# Fitting a minibinder to a HigA antitoxin

This site asks a binder to handle two kinds of chemistry at once. Aliphatic and aromatic side chains offer a greasy surface to cover, while nearby amides, an arginine and backbone groups need polar partners if they are to give up their water. The target is a HigA family addiction module antitoxin from Cytophagales, possibly a single domain of it, and the binder has 94 residues. All structures and binding effects here are computed, not measured.

Target: MTVSEVATGLGMTRKTLSAIINGKQSVTPEMAICLGAAFANTTPEFWLTVQENYDLAQARRNVDVSTIKVFWSPIGLSSQHTI

Starting binder: SDDEDSEDEKKRKEKIAKKVLKKALKEAKKEKGLSKKKLDKAYNKVMSAFRKSYSVQAFLNGLEDVLVSLFKDSPEIRQYIYSRANIAANILLN

Co-folded model of the target and the binder:
């Protein structure tokens, strides 16, 4: 198969699929759903997690939080109270 | 059933595998300062693994082994590179 044929099957342009493959464009939730459907034994969550972990790793290289003060702990914003 | 191991099919698969691998290793070089010697060693190791069966699975197993070695402390980077190479390999080598 070609990249163009697969992109058509995913409902995206060849340019968009190529950009995802080459790391020039981030995987969005819509793209993750399509990739999860097209690639057996993967899920939208897998594709989003891979993207998130990578993006966070890159951001940690450039962000220094040592001078950021804790202002408050939000009430009801915890892992136990998701909507 | 057809024999998928013809010499013309192997030549086609070699060309594709080399292209996908060079791209994956270019991304690895961007993420970590890797010497040409180290990149050449990684390239040869993956291609050697691929040539055992000329399969997507052999290619991806070889690539995974190399990426684990290159990025022992950065699973998020190797997972990212591996996932994109996996897409390309499954499209082009099947």
């Amino acid at each position: 198969m070609t990249v163009s044929e697969v992109a058509t099957g995913l409902g995206m342009t060849r340019k968009t699929l190529s950009a995802i493959i080459n790391g020039k464009q981030s995987v969005t939730p819509e793209m993750a759903i399509c990739l999860g459907a097209a690639f057996a034994n993967t899920t939208p969550e897998f594709w989003l997690t891979v993207q998130e972990n990578y993006d966070l790793a890159q951001a940690r290289r450039n962000v220094d939080v040592s001078t950021i003060k804790v202002f408050w702990s939000p009430i009801g914003l915890s892992s136990q109270h998701t909507i | 059933s057809d024999d998928e191991d013809s010499e013309d099919e192997k030549k086609r698969k070699e060309k594709i595998a080399k292209k996908v691998l060079k791209k994956a290793l270019k991304e690895a070089k961007k993420e970590k300062g890797l010497s040409k010697k180290k990149l050449d060693k990684a390239y040869n190791k993956v291609m050697s693994a691929f040539r055992k069966s000329y399969s997507v699975q052999a290619f991806l197993n070889g690539l995974e082994d190399v990426l684990v070695s290159l990025f022992k402390d950065s699973p998020e980077i190797r997972q990212y590179i591996y996932s994109r190479a996996n897409i390309a390999a499954n499209i082009l080598l099947n």

The binder meets the target through helix 1, which carries K23 and E31, and helix 4, which carries E76, Y80, S83, R84, I87, N90 and I91. At each step, a script makes substitutions in the working design, the best one so far.

## Step 1: E76M/I77A/R84E/N94Y

The E76M/I77A/R84E/N94Y variant's predicted hold on the target is far looser than the start's, with no reliable bound structure. Binder R84 normally hydrogen bonds to target Q51 and the I20 backbone. Glutamate is shorter and cannot donate those bonds, a plausible cost, though the other substitutions may contribute.

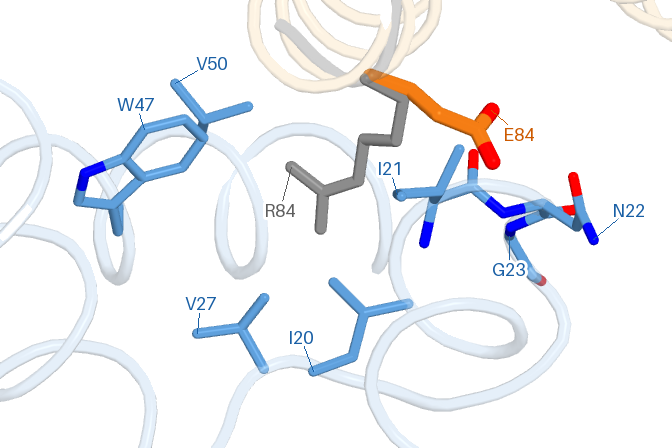
R84E laid onto the earlier pose near target I20, I21 and W47, with the old side chain gray, the new one orange and target residues blue. Throughout, dashed lines are the polar contacts of just the one model drawn; a bond that most other predictions lack is treated as absent in the text.

## Step 2: I91G

I91G has a much lower estimated affinity than the working design, and its placement becomes uncertain. The isoleucine nestles against target T2, V3 and V6. Glycine removes that nonpolar cover and favors helices poorly, and either effect could explain why this lone substitution costs so much.

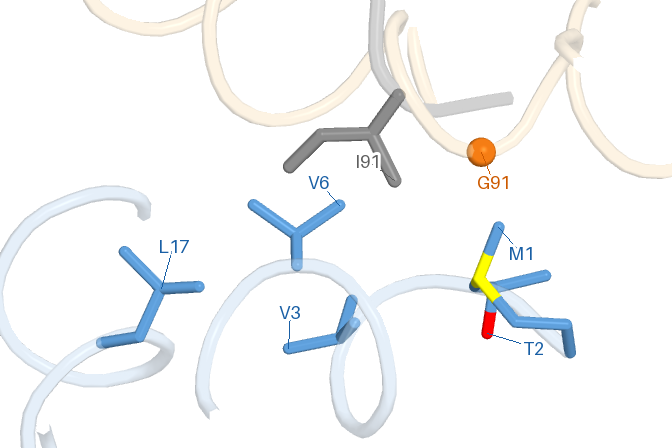
I91G beside target T2, V3 and V6.

## Step 3: K23R/E31L/E76S/R84I

In a word, the prediction for K23R/E31L/E76S/R84I is worse, and by a lot. No dependable complex emerges. Binder E31 had hydrogen bonded to target Y54 and Q58 and formed a salt bridge with R61. A leucine side chain can do none of this, and R84I strips away polar groups too.

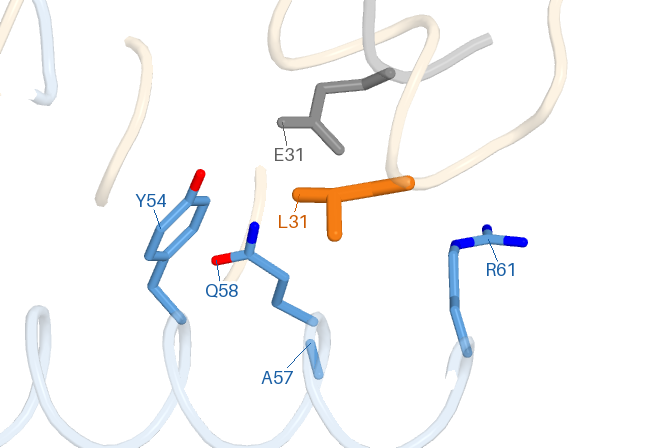
E31L among target Y54, Q58 and R61.

## Step 4: K23G/Y80A/N90D/L92I

K23G/Y80A/N90D/L92I is predicted to grip far more loosely, without a clear docking position. Alanine cannot fill the space where binder Y80 lies against target G23, V50 and Y54, and N90D puts a charge by target F39. The individual costs cannot be separated.

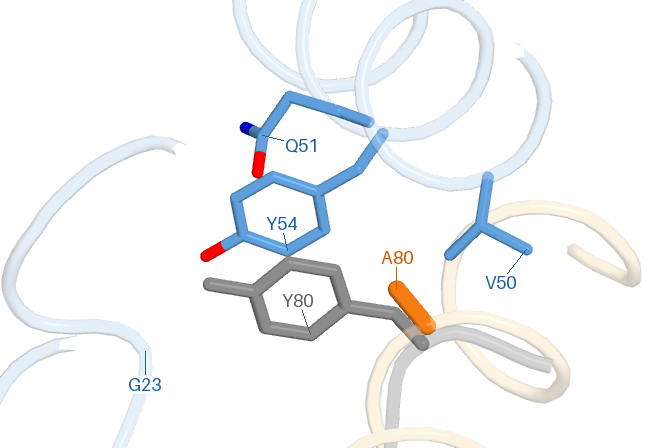
Y80A near target G23, V50 and Y54.

## Step 5: K23N

The estimated affinity of K23N is close to that of the working design, so the lysine stays. Asparagine only grazes target I21 and N22, giving up the hydrogen bond to N22, and binder R84 loses its bond to the target's I20 backbone. Both bonds appear dispensable here.

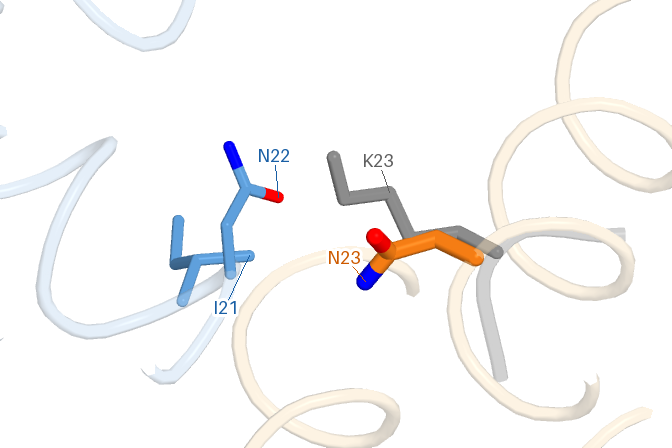
K23N next to target I21 and N22.

## Step 6: I91T/L92K

I91T/L92K comes out worse in the prediction. Threonine still meets target V3 and V6 but loses T2, while the lysine merely brushes V3. A smaller, more polar residue at 91 may cover this patch less well, and a new hydrogen bond from binder E27 to target Y54 does not rescue the pair.

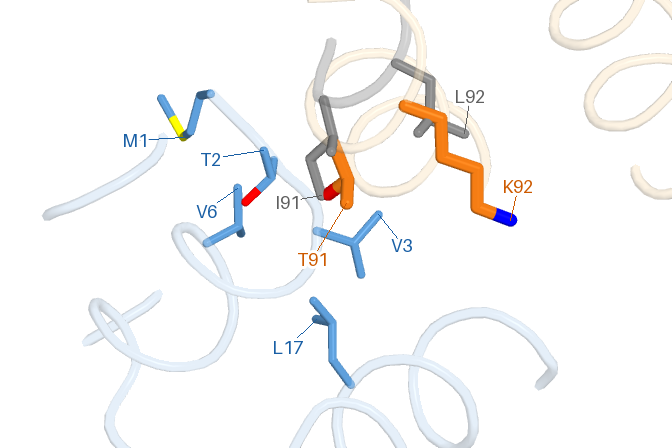
I91T/L92K near target M1, T2, V3 and V6.

## Step 7: E76R/Y80R/S83G/L92I

With E76R/Y80R/S83G/L92I, the modelled hold is far looser and the binding mode unresolved. Binder E76 had rested on target N53 and A57, and S83 on W47. Adding arginines to a helix that already carries R84 may crowd positive charge, while glycine may weaken the helix itself.

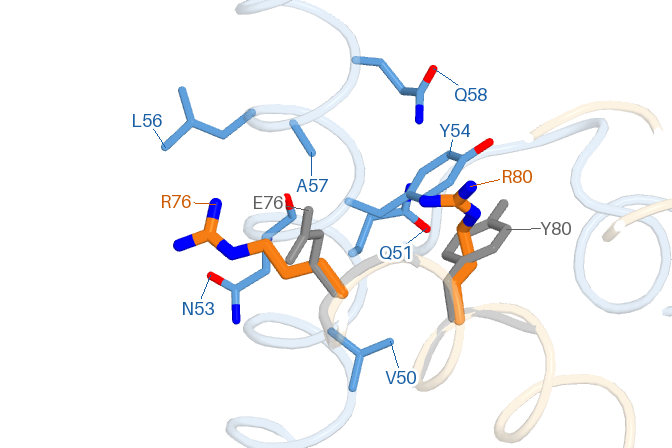
Y80R and E76R laid onto the earlier pose near target V50, N53, Y54 and A57.

## Step 8: K23G/E31K/I87F/N90V

Estimated affinity falls sharply for K23G/E31K/I87F/N90V, which finds no convincing fit. E31K replaces the partner of target R61 with a like charge. Phenylalanine may also be too bulky where binder I87 sits among target I21, F39 and W47.

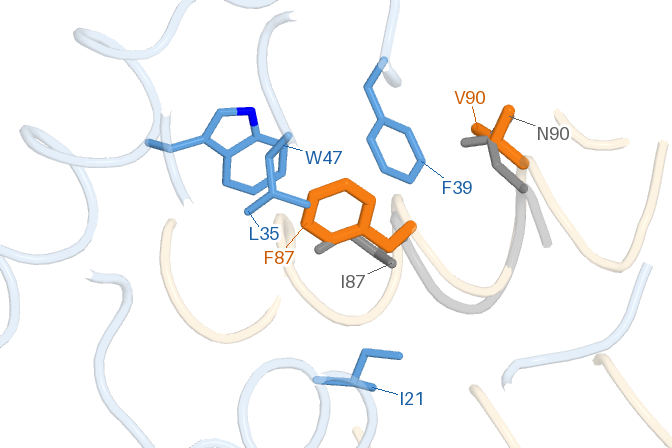
I87F and N90V laid onto the earlier pose near target I21, F39 and W47.

## Step 9: K23R/I77E

The one-word forecast for K23R/I77E is better, and it becomes the working design. Arginine keeps the lysine's hydrogen bond to target N22. Binder I77 had scarcely reached target R61, whereas glutamate forms a salt bridge with it and leans on Y54. That charge pairing is the likelier source of the gain, though it is not tested alone.

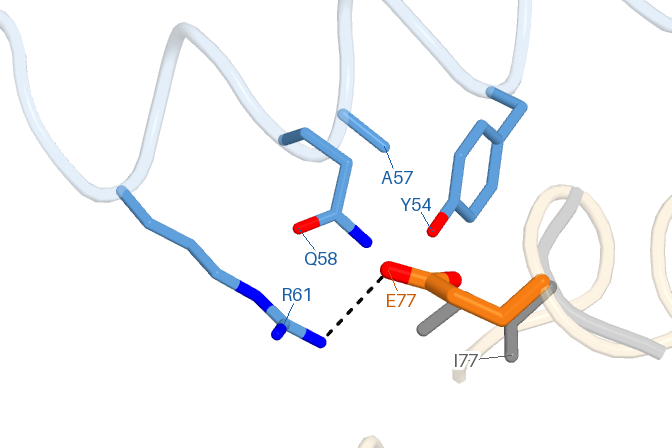
I77E beside target Y54 and R61.

## Step 10: E27N/V56A/I87L/L92E

E27N/V56A/I87L/L92E has a firmer predicted hold, and all four substitutions carry forward. Leucine at 87 keeps target I21, F39 and W47 and also reaches L35, suggesting that its branching suits this hydrophobic cluster. Binder E92 settles against target V3, N27 only skims target N22, and A56 has no lasting contact. Binder R23 and S83 also pick up target I21 and F46, respectively, so the credit belongs to the set.

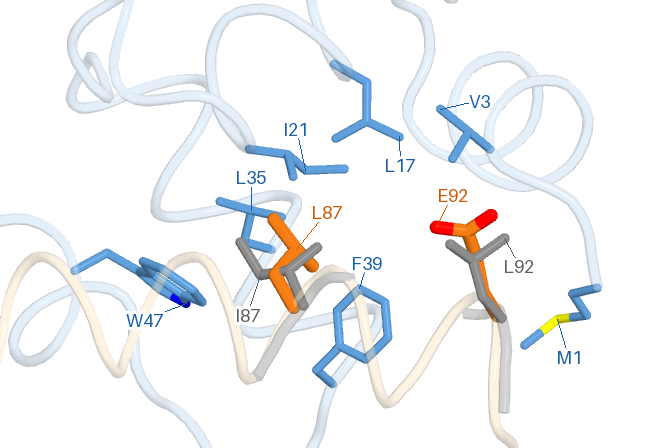
I87L and L92E near target V3, I21, L35, F39 and W47.

## Step 11: E76K/L87V

The affinity of E76K/L87V is estimated to be far below the working design's. The shorter valine no longer reaches target L35, and lysine at 76 keeps N53 but loses A57. Thinner packing and reversed charge are both plausible causes.

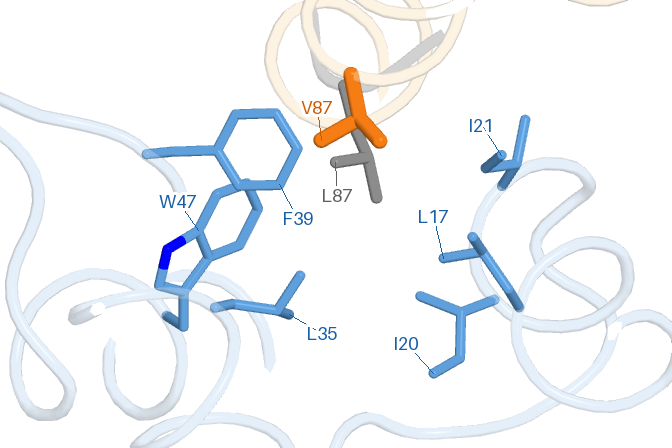
L87V among target I21, L35, F39 and W47.

## Step 12: L87Q/E92D

For L87Q/E92D the computed verdict is much worse, with no trustworthy arrangement of the chains. Glutamine brings an amide into the greasy cluster around target L35 and F39, where it probably lacks hydrogen bond partners. Aspartate also shortens the side chain that touched target V3.

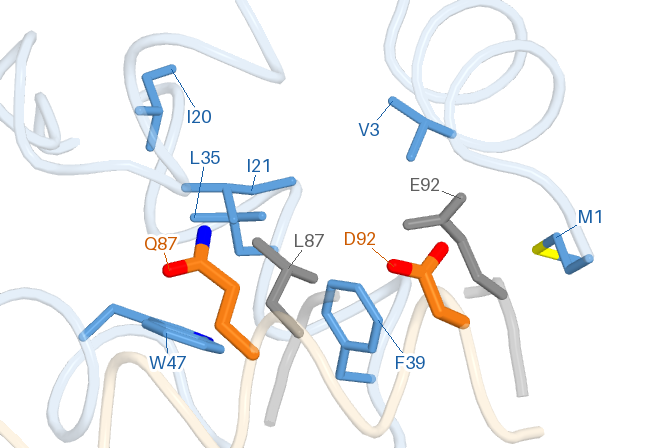
L87Q/E92D near target V3, L35, F39 and W47.

## Step 13: Y80T/R84V

Y80T/R84V greatly loosens the predicted hold and leaves the pose in doubt. Both new residues are short and beta-branched, which helices tend to dislike. They probably cannot span the distance that binder Y80 and R84 cover to reach target Y54 and Q51.

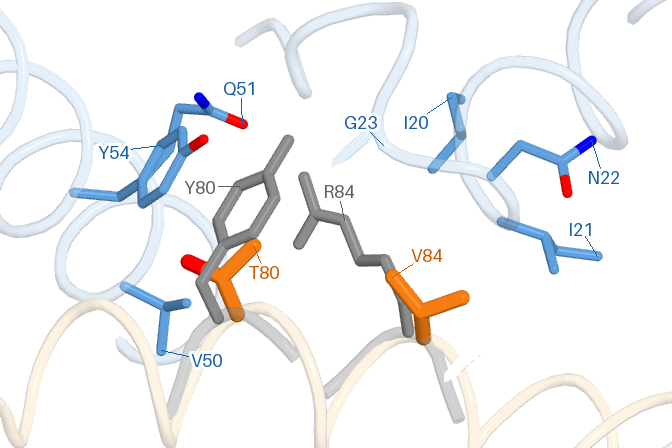
R84V and Y80T laid onto the earlier pose near target I21, V50, Q51 and Y54.

## Step 14: R23N

R23N raises the estimated affinity and joins the working design. The contacts do not explain why. Asparagine rests on target N22 but loses the hydrogen bond to it and the contact with I21. Binder R84 also releases the target's I20 backbone, and binder K26 nears the like-charged target K24. Asparagine was neutral in step 5, but there it replaced lysine in a different background.

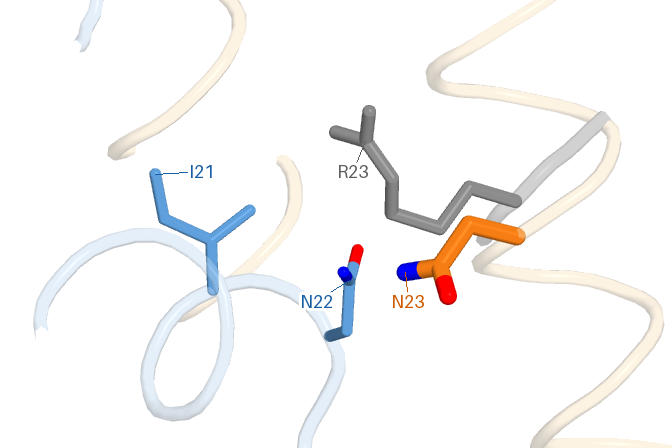
R23N next to target I21 and N22.

## Step 15: L87D/I91F

Summed up, L87D/I91F is predicted to be far worse, and it has no well-defined bound position. Aspartate would bury a charge against target F39 and W47. The new ring may also overfill the spot where binder I91 now touches target T2, V3, V6 and F39 and makes a backbone hydrogen bond with M1.

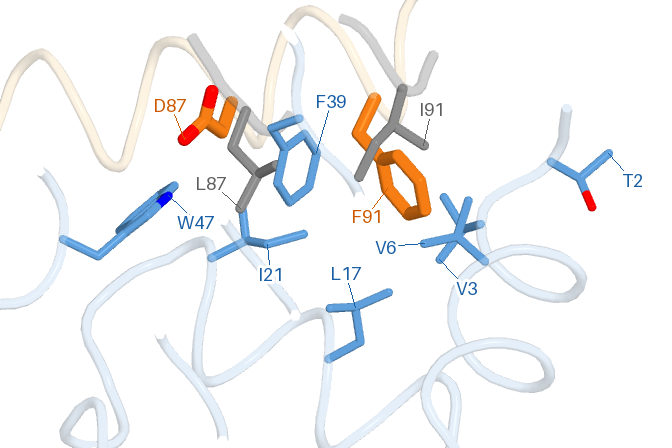
I91F and L87D near target V3, V6, F39 and W47.

## Step 16: Y80H

The modelled hold of Y80H is neither firmer nor looser, and tyrosine is retained. Histidine stays against target Y54 while letting go of G23 and V50. A smaller ring seems sufficient, perhaps because Y54 is the main partner.

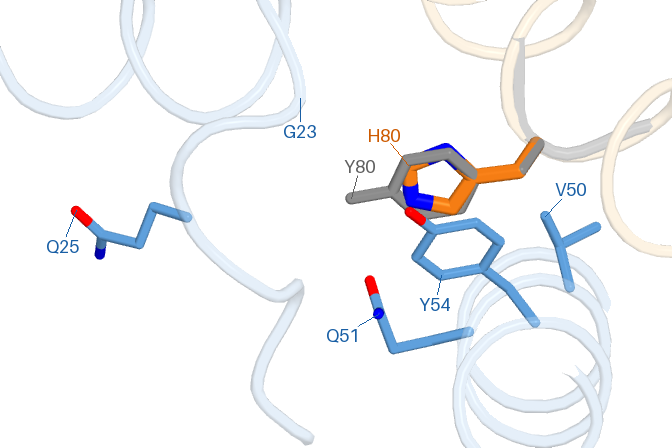
Y80H near target G23, V50 and Y54.

## Step 17: S83A

S83A has a lower estimated affinity than the working design. Yet alanine keeps target F46 and adds W47, and binder R84 regains its bond to the target's I20 backbone. The substitution removes only a hydroxyl, and the contacts leave the loss unexplained.

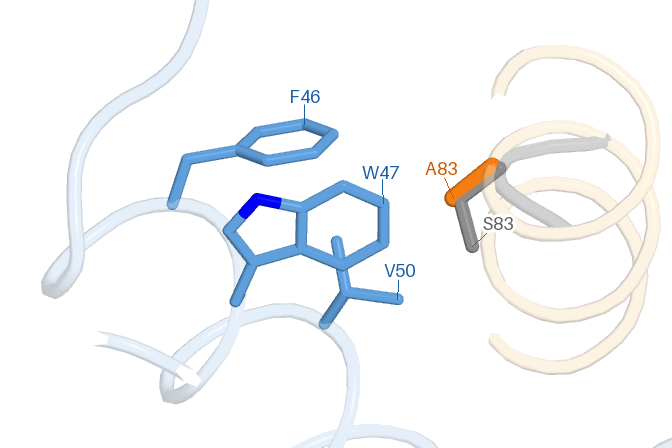
S83A beside target F46 and W47.

## Step 18: E31L/E76K/E77A/Y80F

The short answer for E31L/E76K/E77A/Y80F is worse, by a wide predicted margin. Binder L31 lies against target Y54, A57 and Q58, and F80 against G23, Q51 and Y54, so packing persists. But the salt bridges to target R61 vanish, along with E31's hydrogen bonds to Y54 and Q58. Nonpolar contact seems a poor replacement, though K76 also loses target A57.

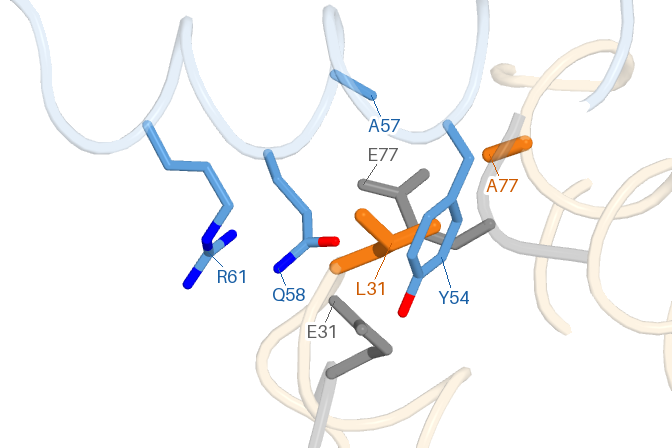
E31L and E77A near target Y54, Q58 and R61.

## Step 19: E31M/Y80F/R84Q/E92R

E31M/Y80F/R84Q/E92R is expected to hold far more loosely, and no credible complex forms. Methionine cannot pair with the charge of target R61, glutamine may fall short of target Q51, and E92R reverses the charge beside target V3. Any of these could contribute.

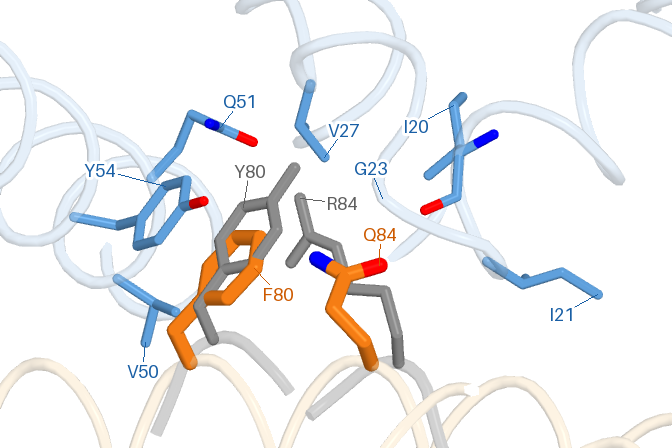
Y80F and R84Q near target I21, Q51 and Y54.

## The resulting design

The best design is the one from step 14. It carries K23N/E27N/V56A/I77E/I87L/L92E and is predicted to bind far better than the start, with a confidently modelled interface in which binder N27 hydrogen bonds to the backbone of target N22.

Final binder: SDDEDSEDEKKRKEKIAKKVLKNALKNAKKEKGLSKKKLDKAYNKVMSAFRKSYSAQAFLNGLEDVLVSLFKDSPEERQYIYSRANLAANIELN

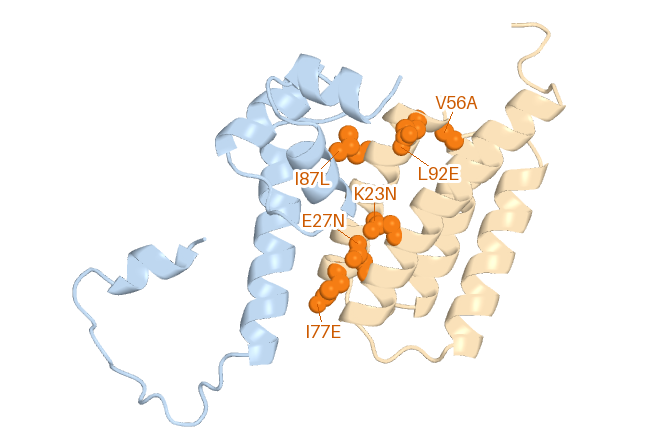
The final complex, with the target pale blue, the binder pale orange and side chains that differ from the start as orange spheres.

## What this target wants

The predictions favor aliphatic side chains on binder helix 4: leucine at 87 for target I21, L35, F39 and W47, and isoleucine at 91 for target T2, V3 and V6. Around target Y54 and R61 they favor glutamates at binder 31 and 77, with a ring at 80, either tyrosine or histidine.

They also favor keeping binder R84 against target I21 and Q51, and E76 against N53 and A57, although those positions only ever change in combination. Serine is preferred to alanine at binder 83, and asparagine to arginine at 23, for reasons the contacts do not reveal.

The clearest things to avoid are glycine at 91 and alanine at 83, each unfavorable on its own. The combined substitutions also argue against polar, shorter or bulkier residues at 87, positive charge at 76, and giving up the acids that face target R61.